The target was a two-component response regulator from Sphingomonadales: MGRVYAKPVLGMMLPMEEGEPAPLPRTIRAGPALLDMFHRDARVDARWLGLHPREFAVLWHLAERAGEPVTRRQLLRHVWRLDFDPLTNRVAVAVCRIRACLRAAGVDGLIATIPDRGYLLRVANEALDSPECLRNDAA

The starting design was a 71-residue minibinder: MSERERKELKEHILRKIEQVEEEFERDPEPNSEFYEAEFNGLLKVVLPFLPEEDRKEILKKWEEVKRKMRQ

Folding the sequences together gives this model.
């Protein structure tokens, strides 16, 4: 039997996220993909990836921490809301499915597996975005 | 929001309902309360941008899926 994770108890749960920024949906650009919290999906060009609920949540969490490894335990806690390890491969399965959706849209290599550390969403062209890179970034 | 954008949003939401059902069916330890809380949160944000008839259609489909998840 799993643990009781924090229940939404009125008055106790205060992640005070304001109700509605009416003018703009929140987005994060992750290389060629645009993650969209309003639509709870990501798109490449004009094509929605069709991410399932937990797949989007995983991708969003990685994108919020782009360039930083995010551990399996962090993903379990933040996406599945589990304070314990259920000993399943659900995180790996979600990442695999995200990668498949990205690959179908022509995006490869956006999420790295970091041995013993978890997963990392690459910042687009990290080495190529550097001012000393050979690519002409003036355009 | 244009009429085209509203139509696309509606179709997107209906597809998301199907995706919730698909994910629930694949879940080895399904918890309908989790899926309901997540999707209700999405609906709270997106439904105000849609006409009442579209909101009713979406909610009707969502109630059907919730009923299936609770059985």
């Amino acid at each position: 039997m799993g643990r009781v994770y924090a229940k939404p108890v009125l008055g106790m749960m205060l992640p005070m996220e304001e109700g509605e920024p009416a003018p703009l949906p929140r987005t994060i650009r992750a290389g060629p993909a645009l993650l969209d919290m309003f639509h709870r999906d990501a798109r490449v060009d004009a094509r929605w990836l069709g991410l399932h609920p937990r797949e989007f949540a995983v991708l969003w969490h990685l994108a919020e921490r782009a360039g930083e490894p995010v551990t399996r335990r962090q993903l379990l806690r933040h996406v599945w809301r589990l304070d314990f390890d259920p000993l399943t491969n659900r995180v790996a399965v979600a990442v695999c499915r995200i990668r498949a959706c990205l690959r179908a849209a022509g995006v490869d290599g956006l999420i790295a597996t970091i041995p013993d550390r978890g997963y990392l969403l690459r910042v687009a062209n990290e080495a190529l975005d550097s001012p000393e890179c050979l690519r002409n970034d003036a355009a | 929001m244009s009429e085209r954008e509203r139509k696309e949003l509606k179709e997107h939401i209906l597809r998301k309902i199907e995706q919730v059902e698909e994910e629930f069916e694949r879940d080895p330890e399904p918890n309908s309360e989790f899926y309901e809380a997540e999707f209700n949160g999405l609906l709270k944000v997106v439904l105000p941008f849609l006409p009442e008839e579209d909101r009713k259609e979406i909610l009707k489909k969502w109630e059907e899926v919730k009923r299936k998840m609770r059985q």

Its first helix ran along target residues H39 to R54, while its second reached the target's R40, R54 and R81. Binder residues M1, L9, V45, V46 and F49 gathered around the target's F38.

All structures and effects were computed from predicted complexes, not measured. Each mutant was built from and compared with the best design so far, called the reference.

## Mutant 1

K to N at position 16: predicted binding deteriorated versus the reference. From helix 1, K16 had hydrogen-bonded to the backbone of target R40 and L51. The mutant gave no reliable pose, but asparagine was probably too short to reach those groups.

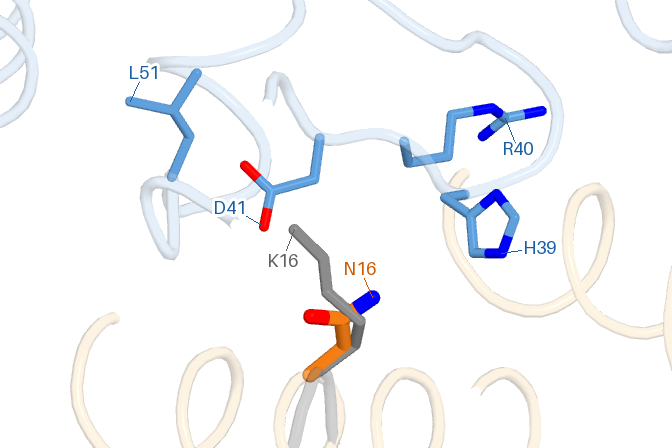
K to N at position 16, overlaid on the earlier pose near target H39, R40, D41 and L51, with the old side chain gray, the new orange and the target blue. In every panel, a dashed line is a polar contact in that particular model; a bond that most other predictions lack is treated as absent in the text.

## Mutant 2

With R to P at position 26 and Y to E at position 35, the binder was predicted to engage the target less strongly. R26 had bonded to target H52 and E55, whereas Y35 only grazed target R54. Proline can disrupt a helix, but the pose was uncertain and neither substitution was isolated.

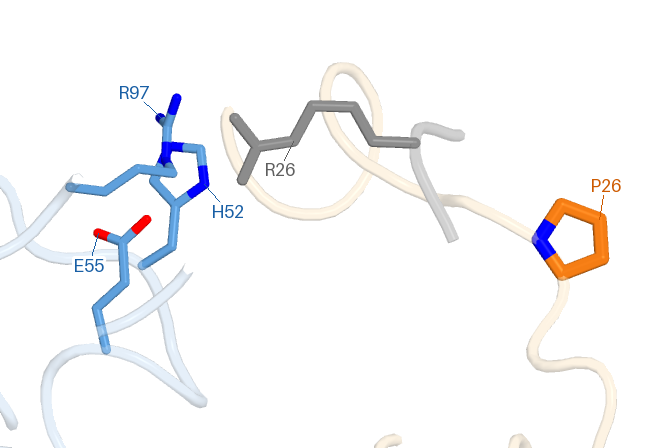
R to P at position 26, overlaid on the earlier pose near target H52, E55 and R97.

## Mutant 3

Here L to N at position 42 kept predicted binding about steady. L42, in helix 2, had rested against target R40. Asparagine's placement was uncertain, so this was weak evidence of tolerance. L42 stayed.

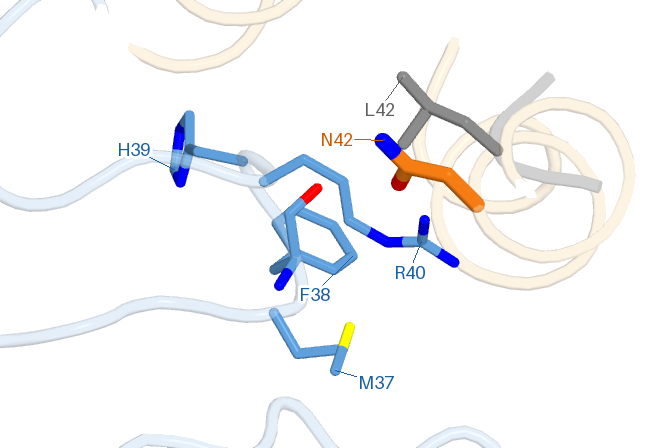
L to N at position 42, near target F38, H39 and R40.

## Mutant 4

The mutant with E to D at position 38 showed better predicted binding and became the reference. The shorter acid, in helix 2, traded a salt bridge with target R81 for one with R40. Binder K16 also gained contact with target D41, and binder F34 with R81, suggesting a closer fit.

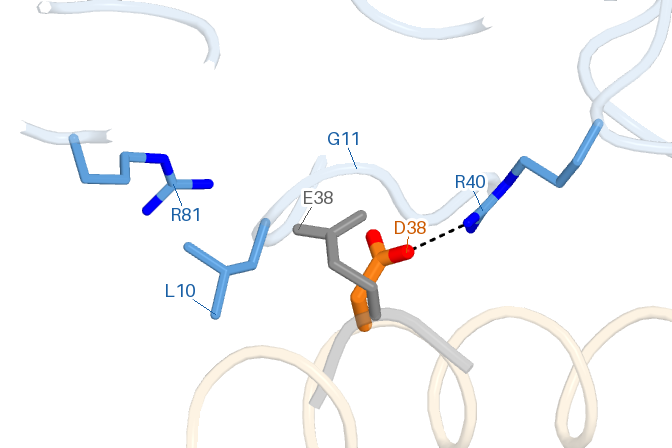
E to D at position 38, near target R40 and R81.

## Mutant 5

R to K at position 15: predicted binding held roughly steady. Neither side chain made a consistent target contact, which probably explained the indifference despite some rearranged contacts nearby. The reference was unchanged.

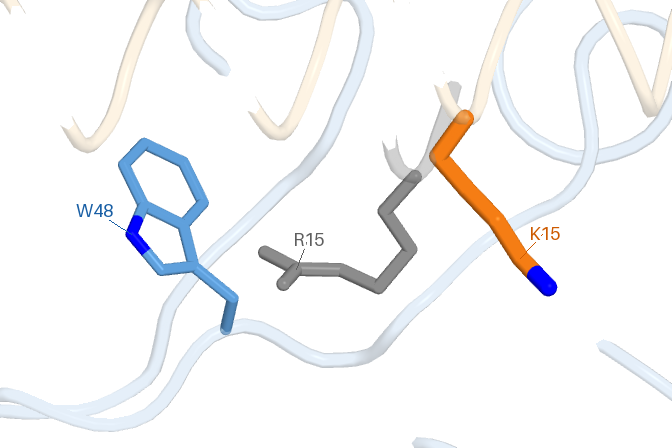
R to K at position 15, near target W48.

## Mutant 6

With E to L at position 22 and E to K at position 23, the binder was predicted to engage far less strongly. E22 had hydrogen-bonded to target H52, and E23 had formed a salt bridge with target R54. No dependable pose emerged. Removing both acids and adding a positive charge beside an arginine plausibly hurt, though their shares were unknown.

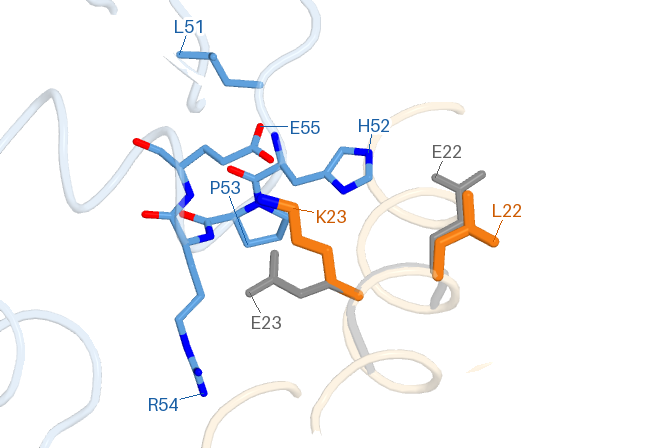
E to L at position 22 and E to K at position 23, overlaid on the earlier pose near target H52 and R54.

## Mutant 7

Here Q to M at position 19 raised predicted binding, and the substitution was carried forward. Glutamine, in helix 1, had hydrogen-bonded to the backbone of target G50 and touched H52. Methionine lay against both, suggesting that nonpolar contact was worth more here than that bond.

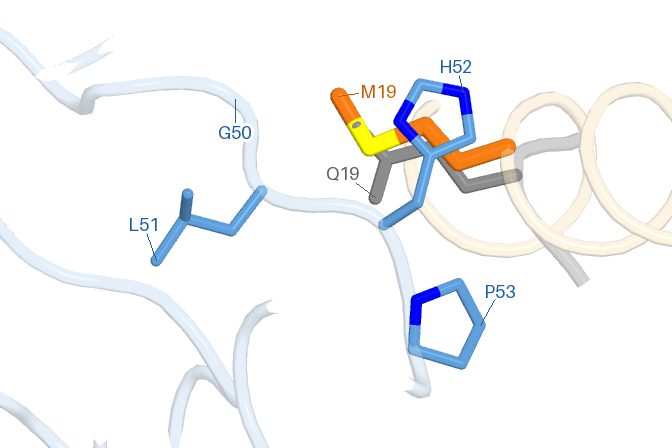
Q to M at position 19, near target G50 and H52.

## Mutant 8

The mutant with K to L at position 16 showed poorer predicted binding. Leucine touched target R40 but lost lysine's two backbone hydrogen bonds and its salt bridge with target D41. Together with the asparagine result, this suggested a need for a long, positively charged side chain.

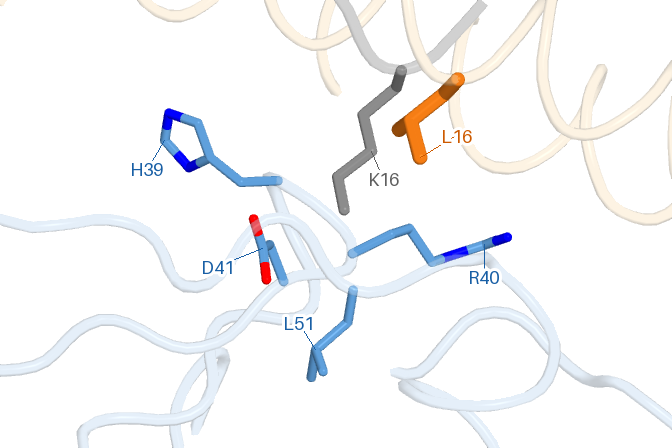
K to L at position 16, near target R40, D41 and L51.

## Mutant 9

R to K at position 26: predicted binding deteriorated sharply. Arginine, late in helix 1, had paired with target E55 and leaned on H52 and R97. Lysine held no lasting contact, and the pose shifted. Charge alone seemed insufficient without arginine's reach and flat tip.

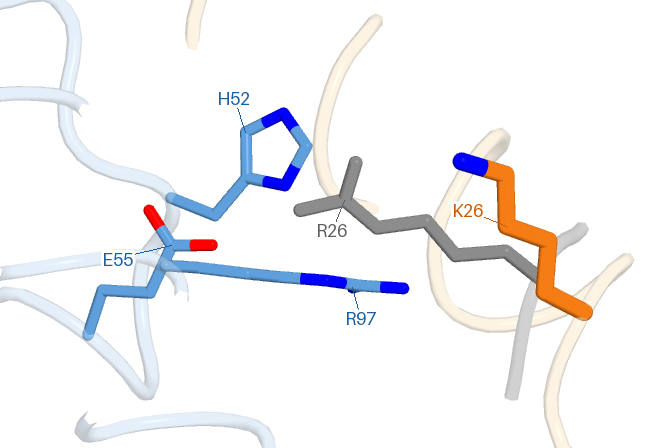
R to K at position 26, near target H52, E55 and R97.

## Mutant 10

With E to Q at position 22, the binder was predicted to engage far less strongly, and its pose became uncertain. E22 had hydrogen-bonded to target H52. Glutamine can also hydrogen-bond and is similar in size, so the missing charge was the likelier cause.

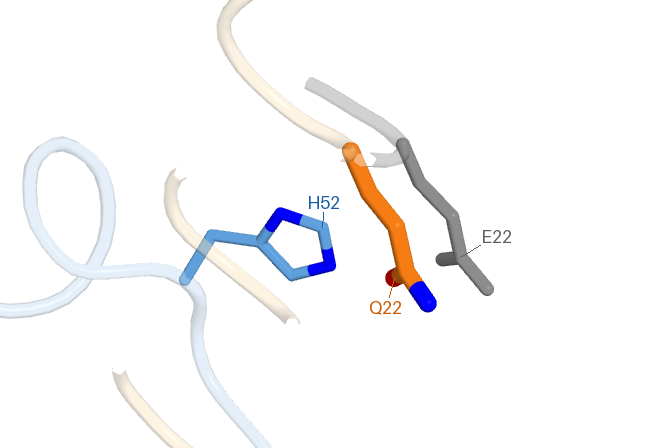
E to Q at position 22, near target H52.

## Mutant 11

Here F to A at position 34 lowered predicted binding. The helix 2 ring had rested against target R54 and R81, whereas alanine only brushed target W80 and R81, probably too small to fill the space. The pose shifted, and binder E29 lost its salt bridge with target R90.

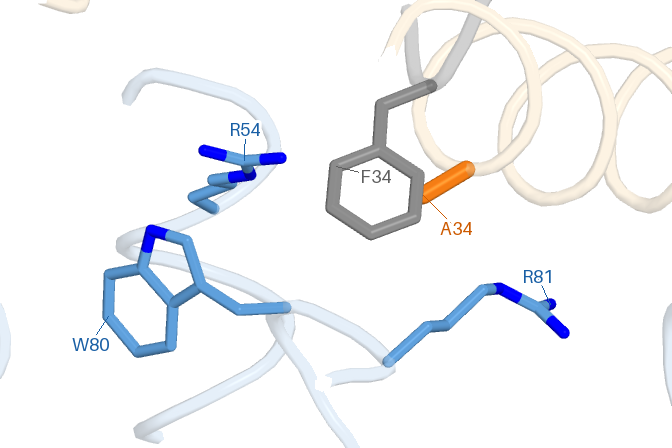
F to A at position 34, near target R54, W80 and R81.

## Mutant 12

The mutant with F to Q at position 34 showed much better predicted binding and became the reference. Glutamine kept contact with target R81 and hydrogen-bonded to R54, while binder D38 moved its salt bridge from target R40 to R81. Binder Y35 also bonded to R54, but had done so in the alanine mutant too. Glutamine's own reach and polarity therefore seemed to matter.

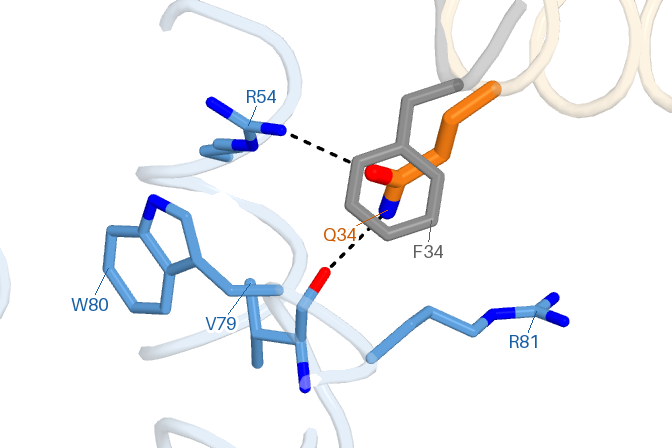
F to Q at position 34, near target R54, W80 and R81.

## Mutant 13

E to Q at position 23 with F to K at position 49: predicted binding deteriorated steeply, leaving no trustworthy pose. E23 had lain along target H52, P53 and R54, and F49 against target F38. Losing either the acid or the aromatic contact could have been responsible.

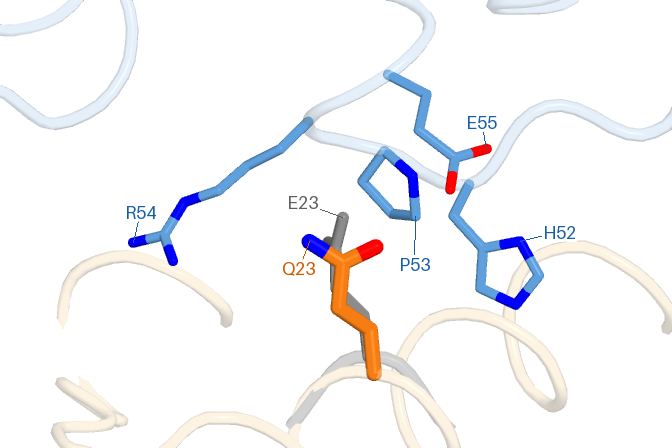
E to Q at position 23, overlaid on the earlier pose near target H52, P53 and R54.

## Mutant 14

With D to Y at position 27, the binder was predicted to engage far less strongly. This loop aspartate had formed a salt bridge with target R54, while tyrosine lay against target R90 instead. The pose shifted and binder E22 and E23 lost hydrogen bonds, suggesting that the bridge had anchored this end.

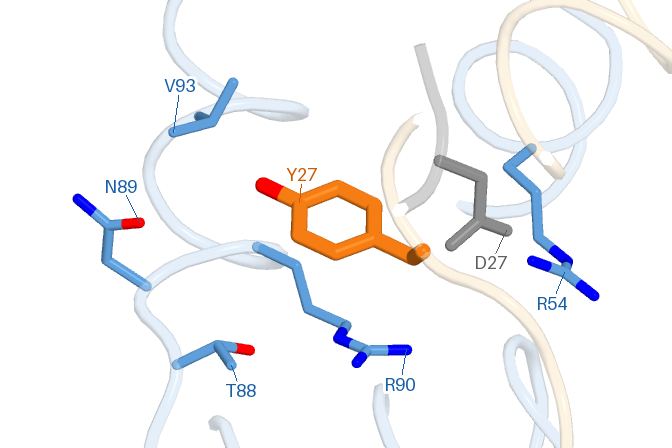
D to Y at position 27, near target R54 and R90.

## Mutant 15

Here K to N at position 16 with D to Q at position 38 greatly lowered predicted binding, and the pose was unresolved. The pair removed the charges that had met target D41 and R81. Asparagine had already fared poorly alone, so glutamine's contribution remained unclear.

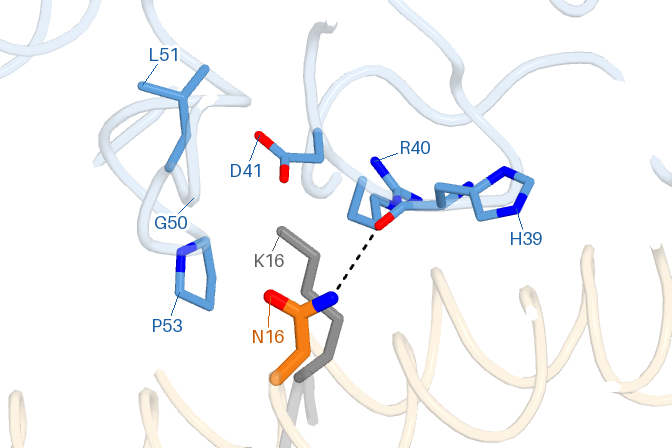
K to N at position 16, near target R40, D41 and L51.

## Mutant 16

The mutant with E to D at position 23 and A to S at position 37 showed better predicted binding, and both were kept. D23 gave up glutamate's contacts with target P53 and R54 and hydrogen-bonded to H52, which binder E22 released. Binder M19 spread onto target L51 and P53. Position 37 made no regular contact before or after, making aspartate the likelier, though unproven, contributor.

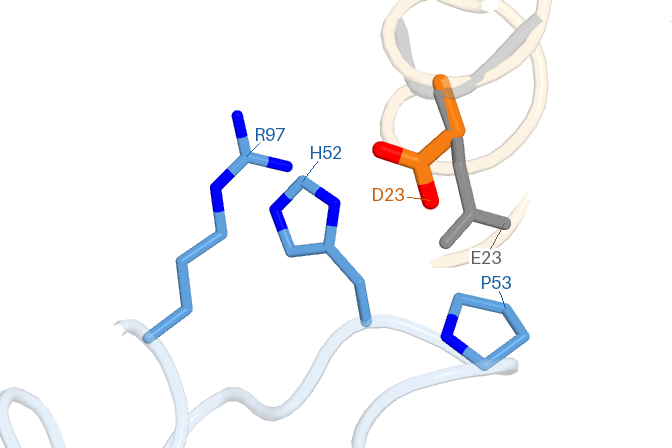
E to D at position 23, with the old binder overlaid on the new pose near target H52 and P53.

## Mutant 17

M to A at position 19: predicted binding deteriorated. Methionine had covered target G50 through P53, while alanine reached only H52. Binder V20 picked up P53, apparently too little to replace the lost surface.

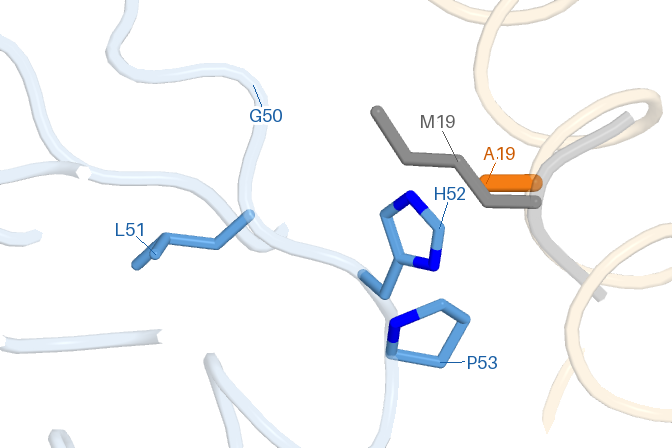
M to A at position 19, near target G50, L51, H52 and P53.

## Mutant 18

With D to Q at position 23, the binder was predicted to engage far less strongly and could not be placed reliably. D23 had hydrogen-bonded to target H52. Every mutant lacking an acid here had fared badly, suggesting that negative charge suited this arginine-rich surface.

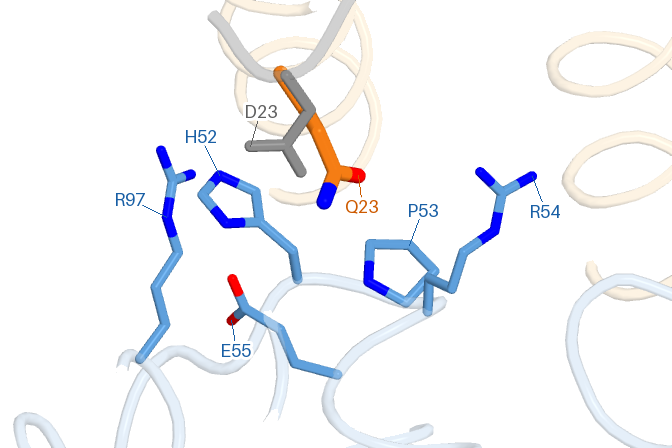
D to Q at position 23, near target H52, R54 and R97.

## What the predictions favored

The best design was mutant 16: MSERERKELKEHILRKIEMVEEDFERDPEPNSEQYESDFNGLLKVVLPFLPEEDRKEILKKWEEVKRKMRQ

It carried M19, D23, Q34, S37 and D38, and was predicted to bind far better than the start, with a confidently modelled interface.

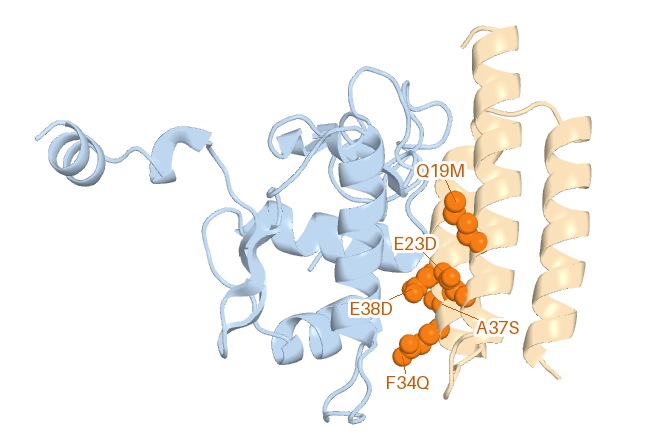
The final complex, with the target pale blue, the binder pale orange and side chains differing from the start as orange spheres.

On helix 1, the predictions favored lysine at 16 for target D41 and the nearby backbone, methionine at 19 across target G50 to P53, and an acid at 23, probably aspartate, for target H52. They also favored retaining binder E22 and R26, although the final contacts did not explain why.

Further along, they favored polar partners for target R54 and R81: aspartate at 27, glutamine at 34 and aspartate at 38, joined by binder Y35. Binder H12 against target H39 and W48, and the nonpolar L9, V45, V46 and F49 around target F38, persisted but were never varied singly.

The changes to avoid were neutralizing the acids at 22, 23 or 27, replacing K16 or R26, and shrinking 19 or 34 to alanine.